Nanobody mutations at the interface with a DUF3244 protein

The target is a DUF3244 domain-containing protein from Muribaculaceae.

Target sequence: MKHFLCAIMMIFSLALFAKEKPINVEQSKEQQTIVDRSLGYSPYVTIDDNDVLRVYGEYSDNVTVVVFKNNNMVWSGYPSSTNNQCQEFTVTGLTKGINYTLYLNIDETTYIGNFVK

Starting nanobody, numbered sequentially along the chain: DVQLVESGGGLVQPGGSLRLSCAASGRTLSDYTMGWFRQAPGKEREFIGAINWRNGFIYYALSEYGRFTISRDNSKNTLYLQMNSLRPEDTAVYYCAALRQGSSASESGGYYWGQGTLVTVSS

Here is the predicted structure of the unmutated complex.
């Protein structure tokens, strides 16, 4: 019964929030030549229709994001809010239909991914 | 508000090393992410890497293979690019840039570029 109620609440919450789209991220090649303590994990990352980027997983005090359009930085920043499941970034300046590159730092590890707004 | 001046460019032989500097003035950099870029003749500008000034974390481009190292000196408001094992293909104008954290690049006063420094790698 508890799992069923949690599933209902999650479904209802998704109907109230902008739809999240996952961003596939990979650890950068430079990081792969160092003693790697990521244990093969990649964080689960999404961005929704309101440009809220969410980084799921173990909380860290040191999470930052940089977003690129082609070869130009267009946004960088820190989490704007944190809950029990993720750290959120309110990104601005994104244009629909444009391909962006995400650089995500969690502690000493850099992850890189691409997404289309 | 932020002025960026690159220096340290010049002529260097293949296999050599060079350190570029980007001196920032006008504001403290604690609210900025600063980056190095280059543009070779006839090519698009290329991202090399960036540093979050507050926490010191460094991001490198996917194509970076460890020949270039970013560092900084907080007391001098200066960003550095150490370039090793230089090749003729590294010939370019090198730029530094600063983007204010929490702002988009389209916002006034949030994004600044230096004038660039030329690096020529040739025998």
């Amino acid at each position: 019964m508890k799992h069923f109620l949690c599933a209902i609440m999650m479904i209802f919450s998704l109907a109230l929030f902008a739809k999240e789209k996952p961003i596939n991220v990979e650890q950068s090649k430079e990081q792969q030549t160092i003693v790697d303590r990521s244990l093969g994990y990649s964080p689960y990352v999404t961005i929704d229709d309101n440009d809220v980027l969410r980084v799921y997983g173990e909380y860290s005090d040191n999470v930052t994001v940089v977003v690129f359009k082609n070869n130009n930085m267009v946004w960088s920043g820190y989490p704007s809010s944190t809950n029990n499941q993720c750290q959120e970034f309110t990104v601005t300046g994104l244009t629909k239909g444009i391909n962006y590159t995400l650089y995500l730092n969690i502690d000493e590890t850099t992850y890189i991914g691409n997404f289309v707004k | 508000d932020v002025q960026l001046v690159e220096s340290g460019g010049g002529l260097v032989q293949p296999g050599g090393s060079l350190r570029l500097s980007c001196a920032a003035s006008g504001r403290t950099l604690s609210d900025y992410t600063m980056g190095w870029f280059r543009q070779a003749p006839g090519k698009e500008r290329e991202f090399i890497g960036a540093i979050n000034w507050r926490n010191g974390f460094i991001y490198y481009a996917l194509s970076e293979y460890g020949r270039f190292t970013i560092s900084r000196d907080n007391s001098k408001n200066t960003l550095y690019l150490q370039m090793n094992s230089l090749r003729p293909e590294d010939t370019a104008v090198y730029y530094c840039a600063a983007l204010r954290q929490g702002s988009s690049a389209s916002e006034s006063g949030g994004y600044y570029w230096g004038q660039g420094t030329l690096v020529t790698v040739s025998s």

All structures and effects on binding described here are a prediction model's estimates, plausible but not measured.

The first trial changes leucine 99 to valine in the nanobody's CDR3, where the leucine rests against target Met73 and Trp75. Predicted affinity decreases sharply, and the starting design remains the parent sequence. The variant cannot be placed reliably on the target, so its contacts offer no explanation, though valine may be too short for this hydrophobic patch.

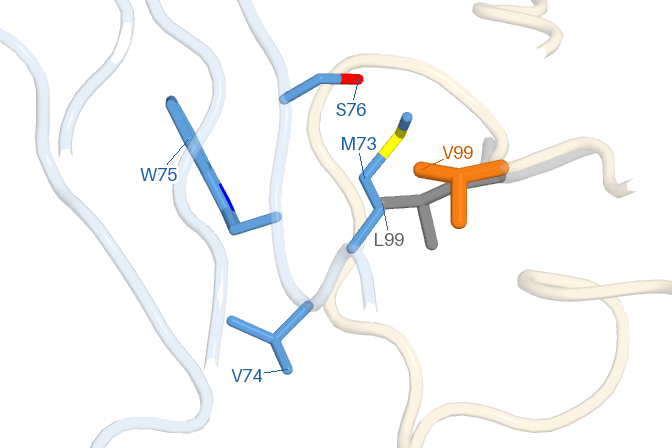
Leucine 99 (gray) to valine (orange), with target Met73, Val74, Trp75 and Ser76 in blue. Only one of the repeated predictions is pictured each time, with dashes for its possible hydrogen bonds; the text goes by what most predictions agree on, which may be fewer bonds.

The second trial changes tyrosine 59 to methionine in CDR2. The tyrosine lies against Val66, Tyr103 and Asn105 on the target's strands. The modelled interface improves, and Met59 enters the parent sequence. Methionine keeps the Val66 and Tyr103 contacts, while binder Phe57 shifts from target Asn105 to Asn62. A flexible, nonpolar side chain may fit this surface better than a rigid ring.

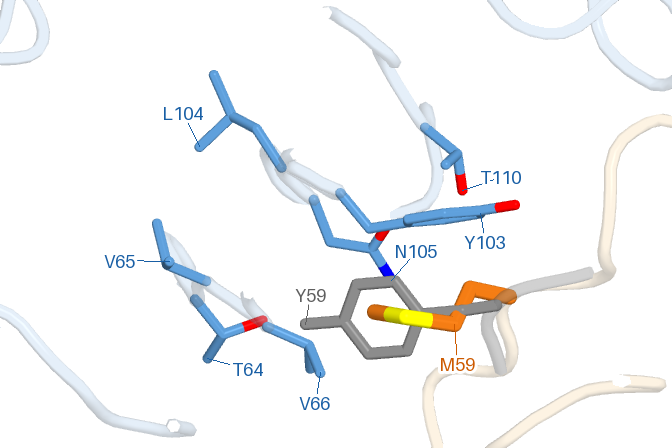
Tyrosine 59 to methionine, near target Val66, Tyr103 and Asn105.

The third trial changes tyrosine 111 to tryptophan. This CDR3 tyrosine touches target Met73 and hydrogen bonds to its backbone. The mutation is expected to reduce affinity and is dropped. Tryptophan still touches Met73 but lacks the bond. Although contacts form elsewhere, binder Phe37 and Phe47 lose some of their packing, which suggests that the larger ring displaces the framework.

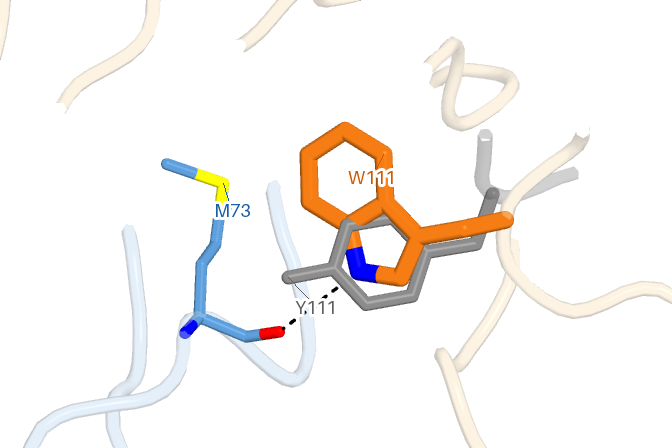
Tyrosine 111 to tryptophan, beside target Met73.

The fourth trial repeats leucine 99 to valine, now with Met59 present and the leucine still against target Met73 and Trp75. The modelled interface deteriorates greatly, so Leu99 stays. Valine reaches Met73 but not Trp75, probably because it is shorter and branches close to the backbone.

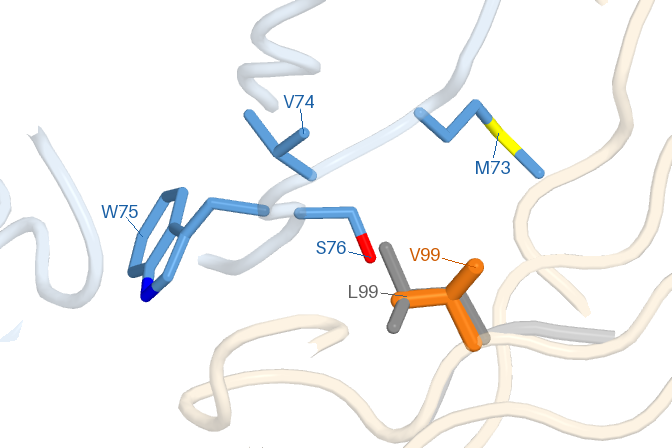
Leucine 99 to valine, facing target Met73 and Trp75.

The fifth trial changes asparagine 52 to aspartate in CDR2, where the asparagine leans on and hydrogen bonds to Tyr78 in a target loop. Predicted affinity is essentially unchanged, and the parent sequence keeps Asn52. Aspartate preserves both interactions and makes similar ones with target Thr64. Its near-identical shape probably lets it stand in, though the added contacts bring no evident gain.

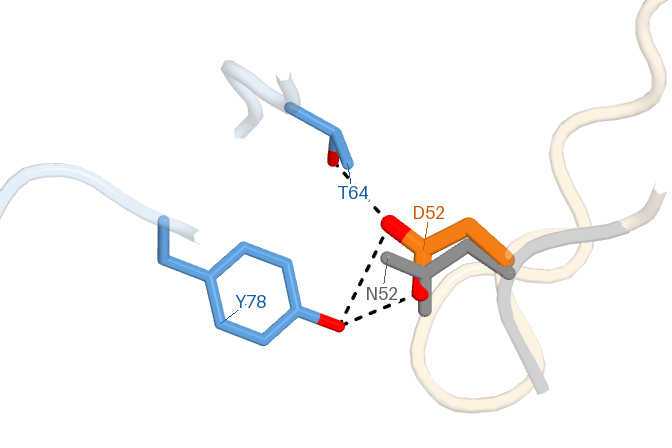
Asparagine 52 to aspartate, with target Thr64 and Tyr78.

The sixth trial changes glycine 35 to tyrosine at a CDR1 position that only grazes target Met73. A large decrease in predicted affinity follows, and glycine is retained. No dependable complex emerges for inspection, but a site that holds glycine may well lack room for an aromatic ring.

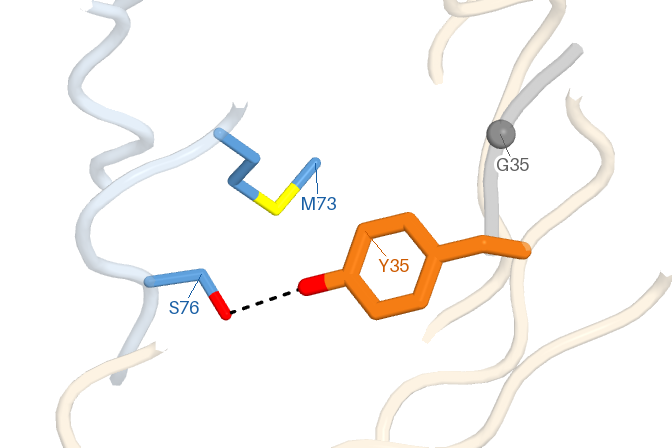
Glycine 35 to tyrosine, near target Met73 and Ser76.

The seventh trial changes glutamate 107 to serine in CDR3, where the glutamate brushes target Thr92. The modelled interface is about as good as before, and the parent sequence stands. Serine makes no lasting contact with the target, consistent with a peripheral position.

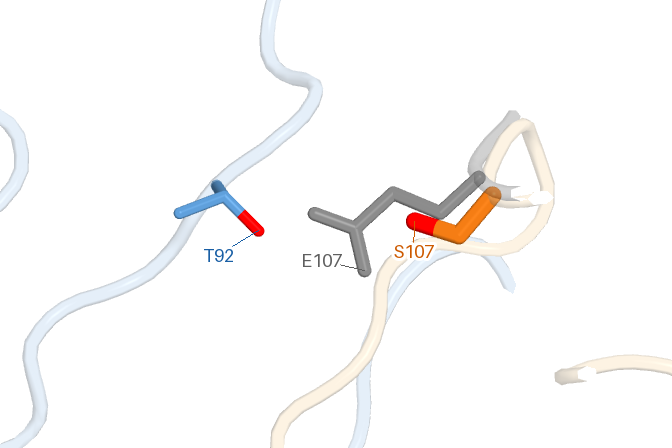
Glutamate 107 to serine, with target Thr92.

The eighth trial changes isoleucine 58 to threonine. This CDR2 isoleucine has only marginal contact with target Asn105 and Thr110. The mutation is expected to enhance affinity and joins Met59 in the parent sequence. The backbone of Thr58 hydrogen bonds to both target residues, although binder Tyr111 loses its bond to target Met73. The smaller, polar side chain may act indirectly, letting the backbone settle closer.

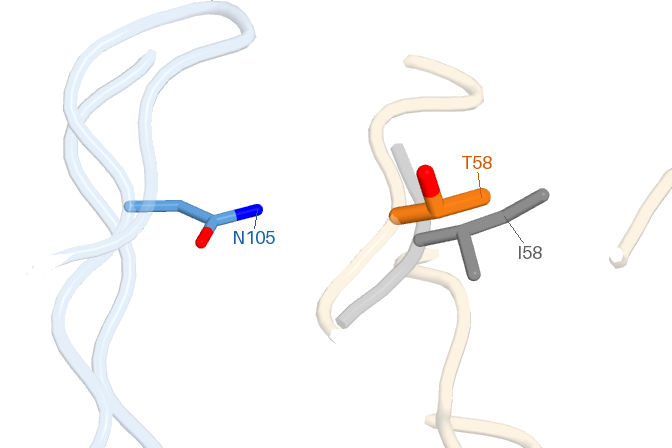
Isoleucine 58 to threonine, beside target Asn105.

The ninth trial combines asparagine 52 to phenylalanine with serine 104 to phenylalanine. Asn52 bonds to target Tyr78, while Ser104 in CDR3 skims target Val74, Trp75, Thr92 and Gly93. Predicted affinity decreases, and neither mutation is kept. Phe52 spreads over target Thr64, Val66 and Ser76 through Tyr78, and Phe104 meets Val74, Thr92 and Gly93. The added packing may not repay the lost bond to Tyr78, but either mutation could be responsible.

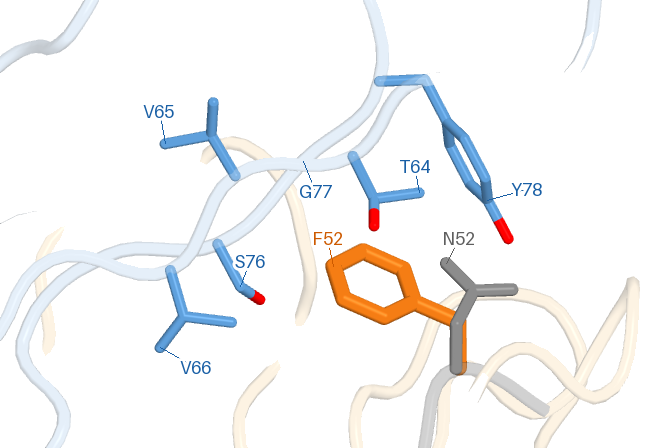
Asparagine 52 to phenylalanine, among target Thr64, Val66, Ser76 and Tyr78.

The tenth trial changes leucine 99 to arginine, at the contact with target Met73 and Trp75. The modelled interface deteriorates severely, and leucine remains. Arginine touches Met73 and Val74 and bonds to the Val74 backbone, but leaves Trp75. Losing that contact and placing a charge on a nonpolar patch probably outweigh the new bond.

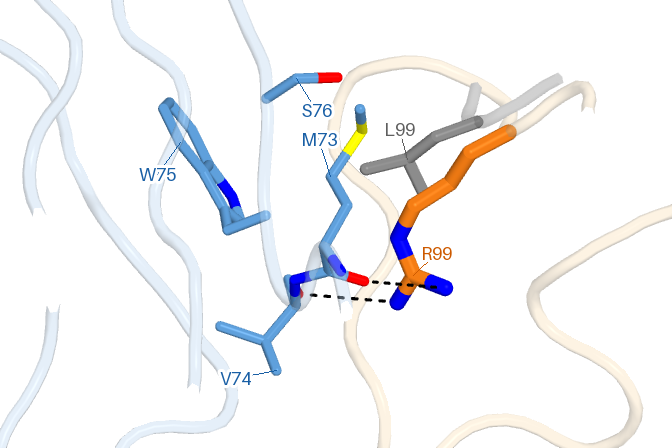
Leucine 99 to arginine, with target Met73, Val74 and Trp75.

The eleventh trial changes asparagine 52 to serine, replacing the amide that packs against and bonds to target Tyr78. This is expected to reduce affinity greatly and is not carried forward. Serine makes only glancing contact with target Thr64 and Tyr78. Though polar, it appears too short to maintain the bond.

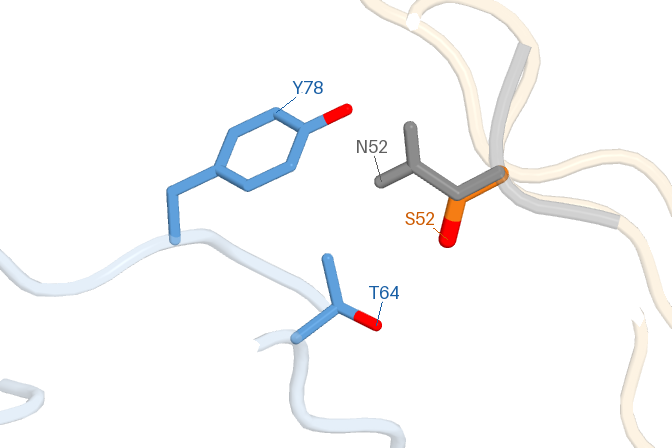
Asparagine 52 to serine, near target Thr64 and Tyr78.

The twelfth trial pairs asparagine 52 to isoleucine with alanine 105 to leucine. Asn52 engages target Tyr78, and Ala105 in CDR3 sits against target Val74, their backbones hydrogen bonded. Predicted affinity decreases steeply, leaving the parent sequence as it was. Leu105 preserves both Val74 interactions, whereas Ile52 trades Tyr78 for target Thr64. That points toward position 52, although the pair does not isolate it.

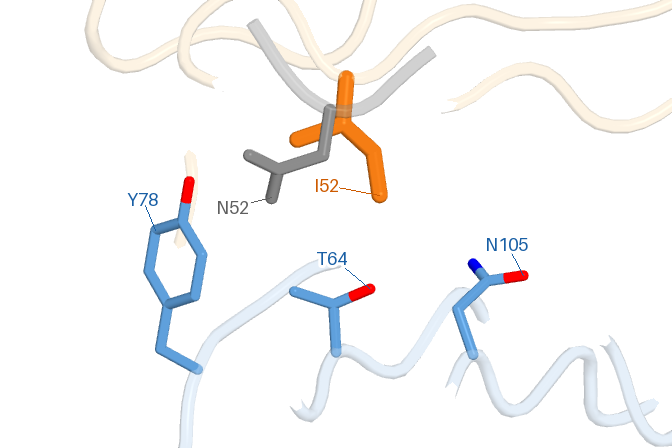
Asparagine 52 to isoleucine, with target Thr64, Tyr78 and Asn105.

The thirteenth trial changes glycine 110 to serine and tyrosine 111 to phenylalanine in CDR3. Gly110 has no stable target contact, and Tyr111 now touches target Met73 without a hydrogen bond. The modelled interface improves, and both mutations enter the parent sequence. Phe111 stays on Met73, Ser110 finds no regular partner, and binder Asn55 gains a bond to target Tyr78. The local contacts do not explain the gain. Serine may stiffen the loop, or shedding an unused hydroxyl may help.

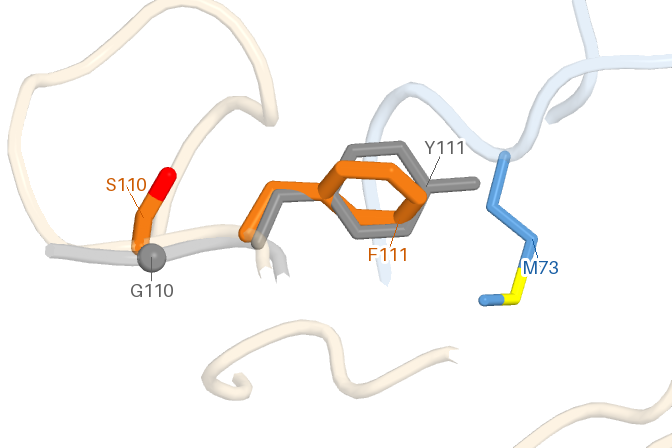
Glycine 110 to serine and tyrosine 111 to phenylalanine, with target Met73.

The fourteenth trial changes glutamine 101 to proline and serine 104 to proline in CDR3. Gln101 lies along target Gly77 and Tyr78, and Ser104 now rests on target Thr92. Predicted affinity holds about level, and the prolines are not adopted. Pro101 keeps the Tyr78 contact and Pro104 meets Thr92 and Gly93, but binder Asn55 loses its bonds to target Asn62 and Tyr78. Gains and losses may roughly cancel.

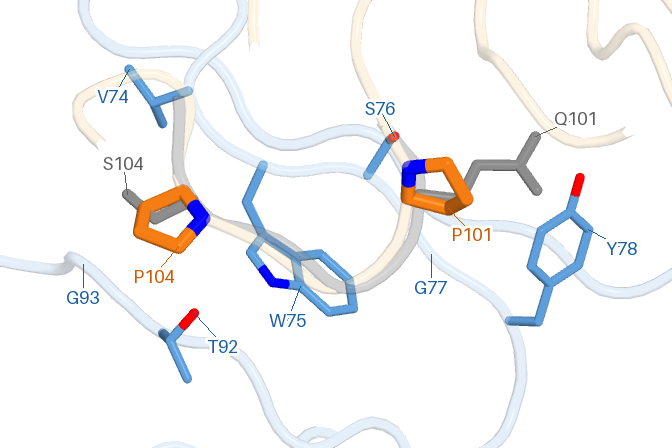
Glutamine 101 and serine 104 to proline, near target Gly77, Tyr78, Thr92 and Gly93.

The fifteenth trial changes leucine 99 to tyrosine, again opposite target Met73 and Trp75. The mutation is expected to reduce affinity substantially and is discarded. Tyrosine retains only the Met73 contact, while binder Phe37 loses its own contact there. Like valine and arginine, it misses Trp75, suggesting that leucine's particular shape matters.

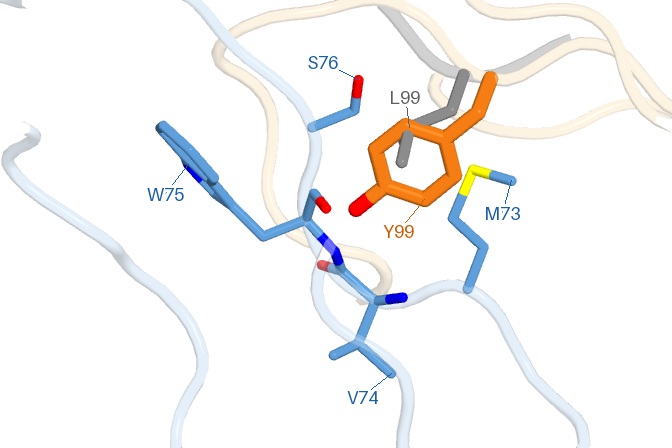
Leucine 99 to tyrosine, facing target Met73 and Trp75.

The sixteenth trial changes glutamate 107 to lysine, reversing a charge that now has no persistent target contact. The modelled interface neither improves nor deteriorates appreciably, so Glu107 stays. Lysine also remains unengaged, which probably explains why charge matters little here.

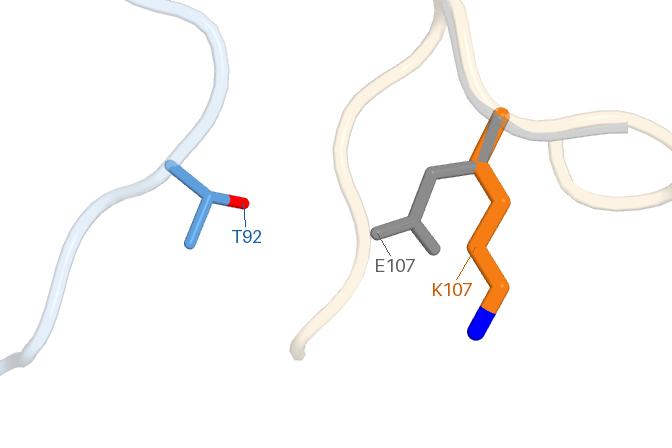
Glutamate 107 to lysine, with target Thr92.

The best design carries Thr58, Met59, Ser110 and Phe111. Its interface is modelled with confidence, and its predicted affinity is far above that of the starting nanobody.

Final sequence: DVQLVESGGGLVQPGGSLRLSCAASGRTLSDYTMGWFRQAPGKEREFIGAINWRNGFTMYALSEYGRFTISRDNSKNTLYLQMNSLRPEDTAVYYCAALRQGSSASESGSFYWGQGTLVTVSS

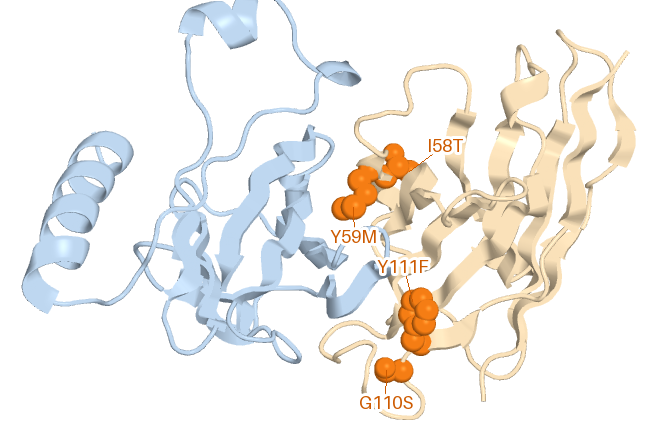
The final complex, with the target pale blue, the nanobody pale orange and the mutated side chains as orange spheres.

For this target, the predictions favor a binder that covers the nonpolar residues of its strands with closely fitting side chains. Binder Leu99 spans target Met73 and Trp75, Phe37 and Phe111 also meet Met73, and flexible Met59 covers Val66 and Tyr103. In the framework, Phe47 lies on target Phe68 and Tyr103, and Leu62 on Ile112. The support for Phe111 comes only in combination with Ser110.

The predictions also favor asparagine or aspartate at binder position 52, bonded to target Tyr78, and threonine at 58, whose backbone bonds to target Asn105. Binder Gly102 and Ala105 hold CDR3 in place through backbone pairing with target Ser76 and Val74, while position 107 tolerates either charge or none. The models disfavor shorter, charged or aromatic residues at 99, large rings such as tyrosine at 35 or tryptophan at 111, and residues at 52 that give up the hydrogen bond to target Tyr78.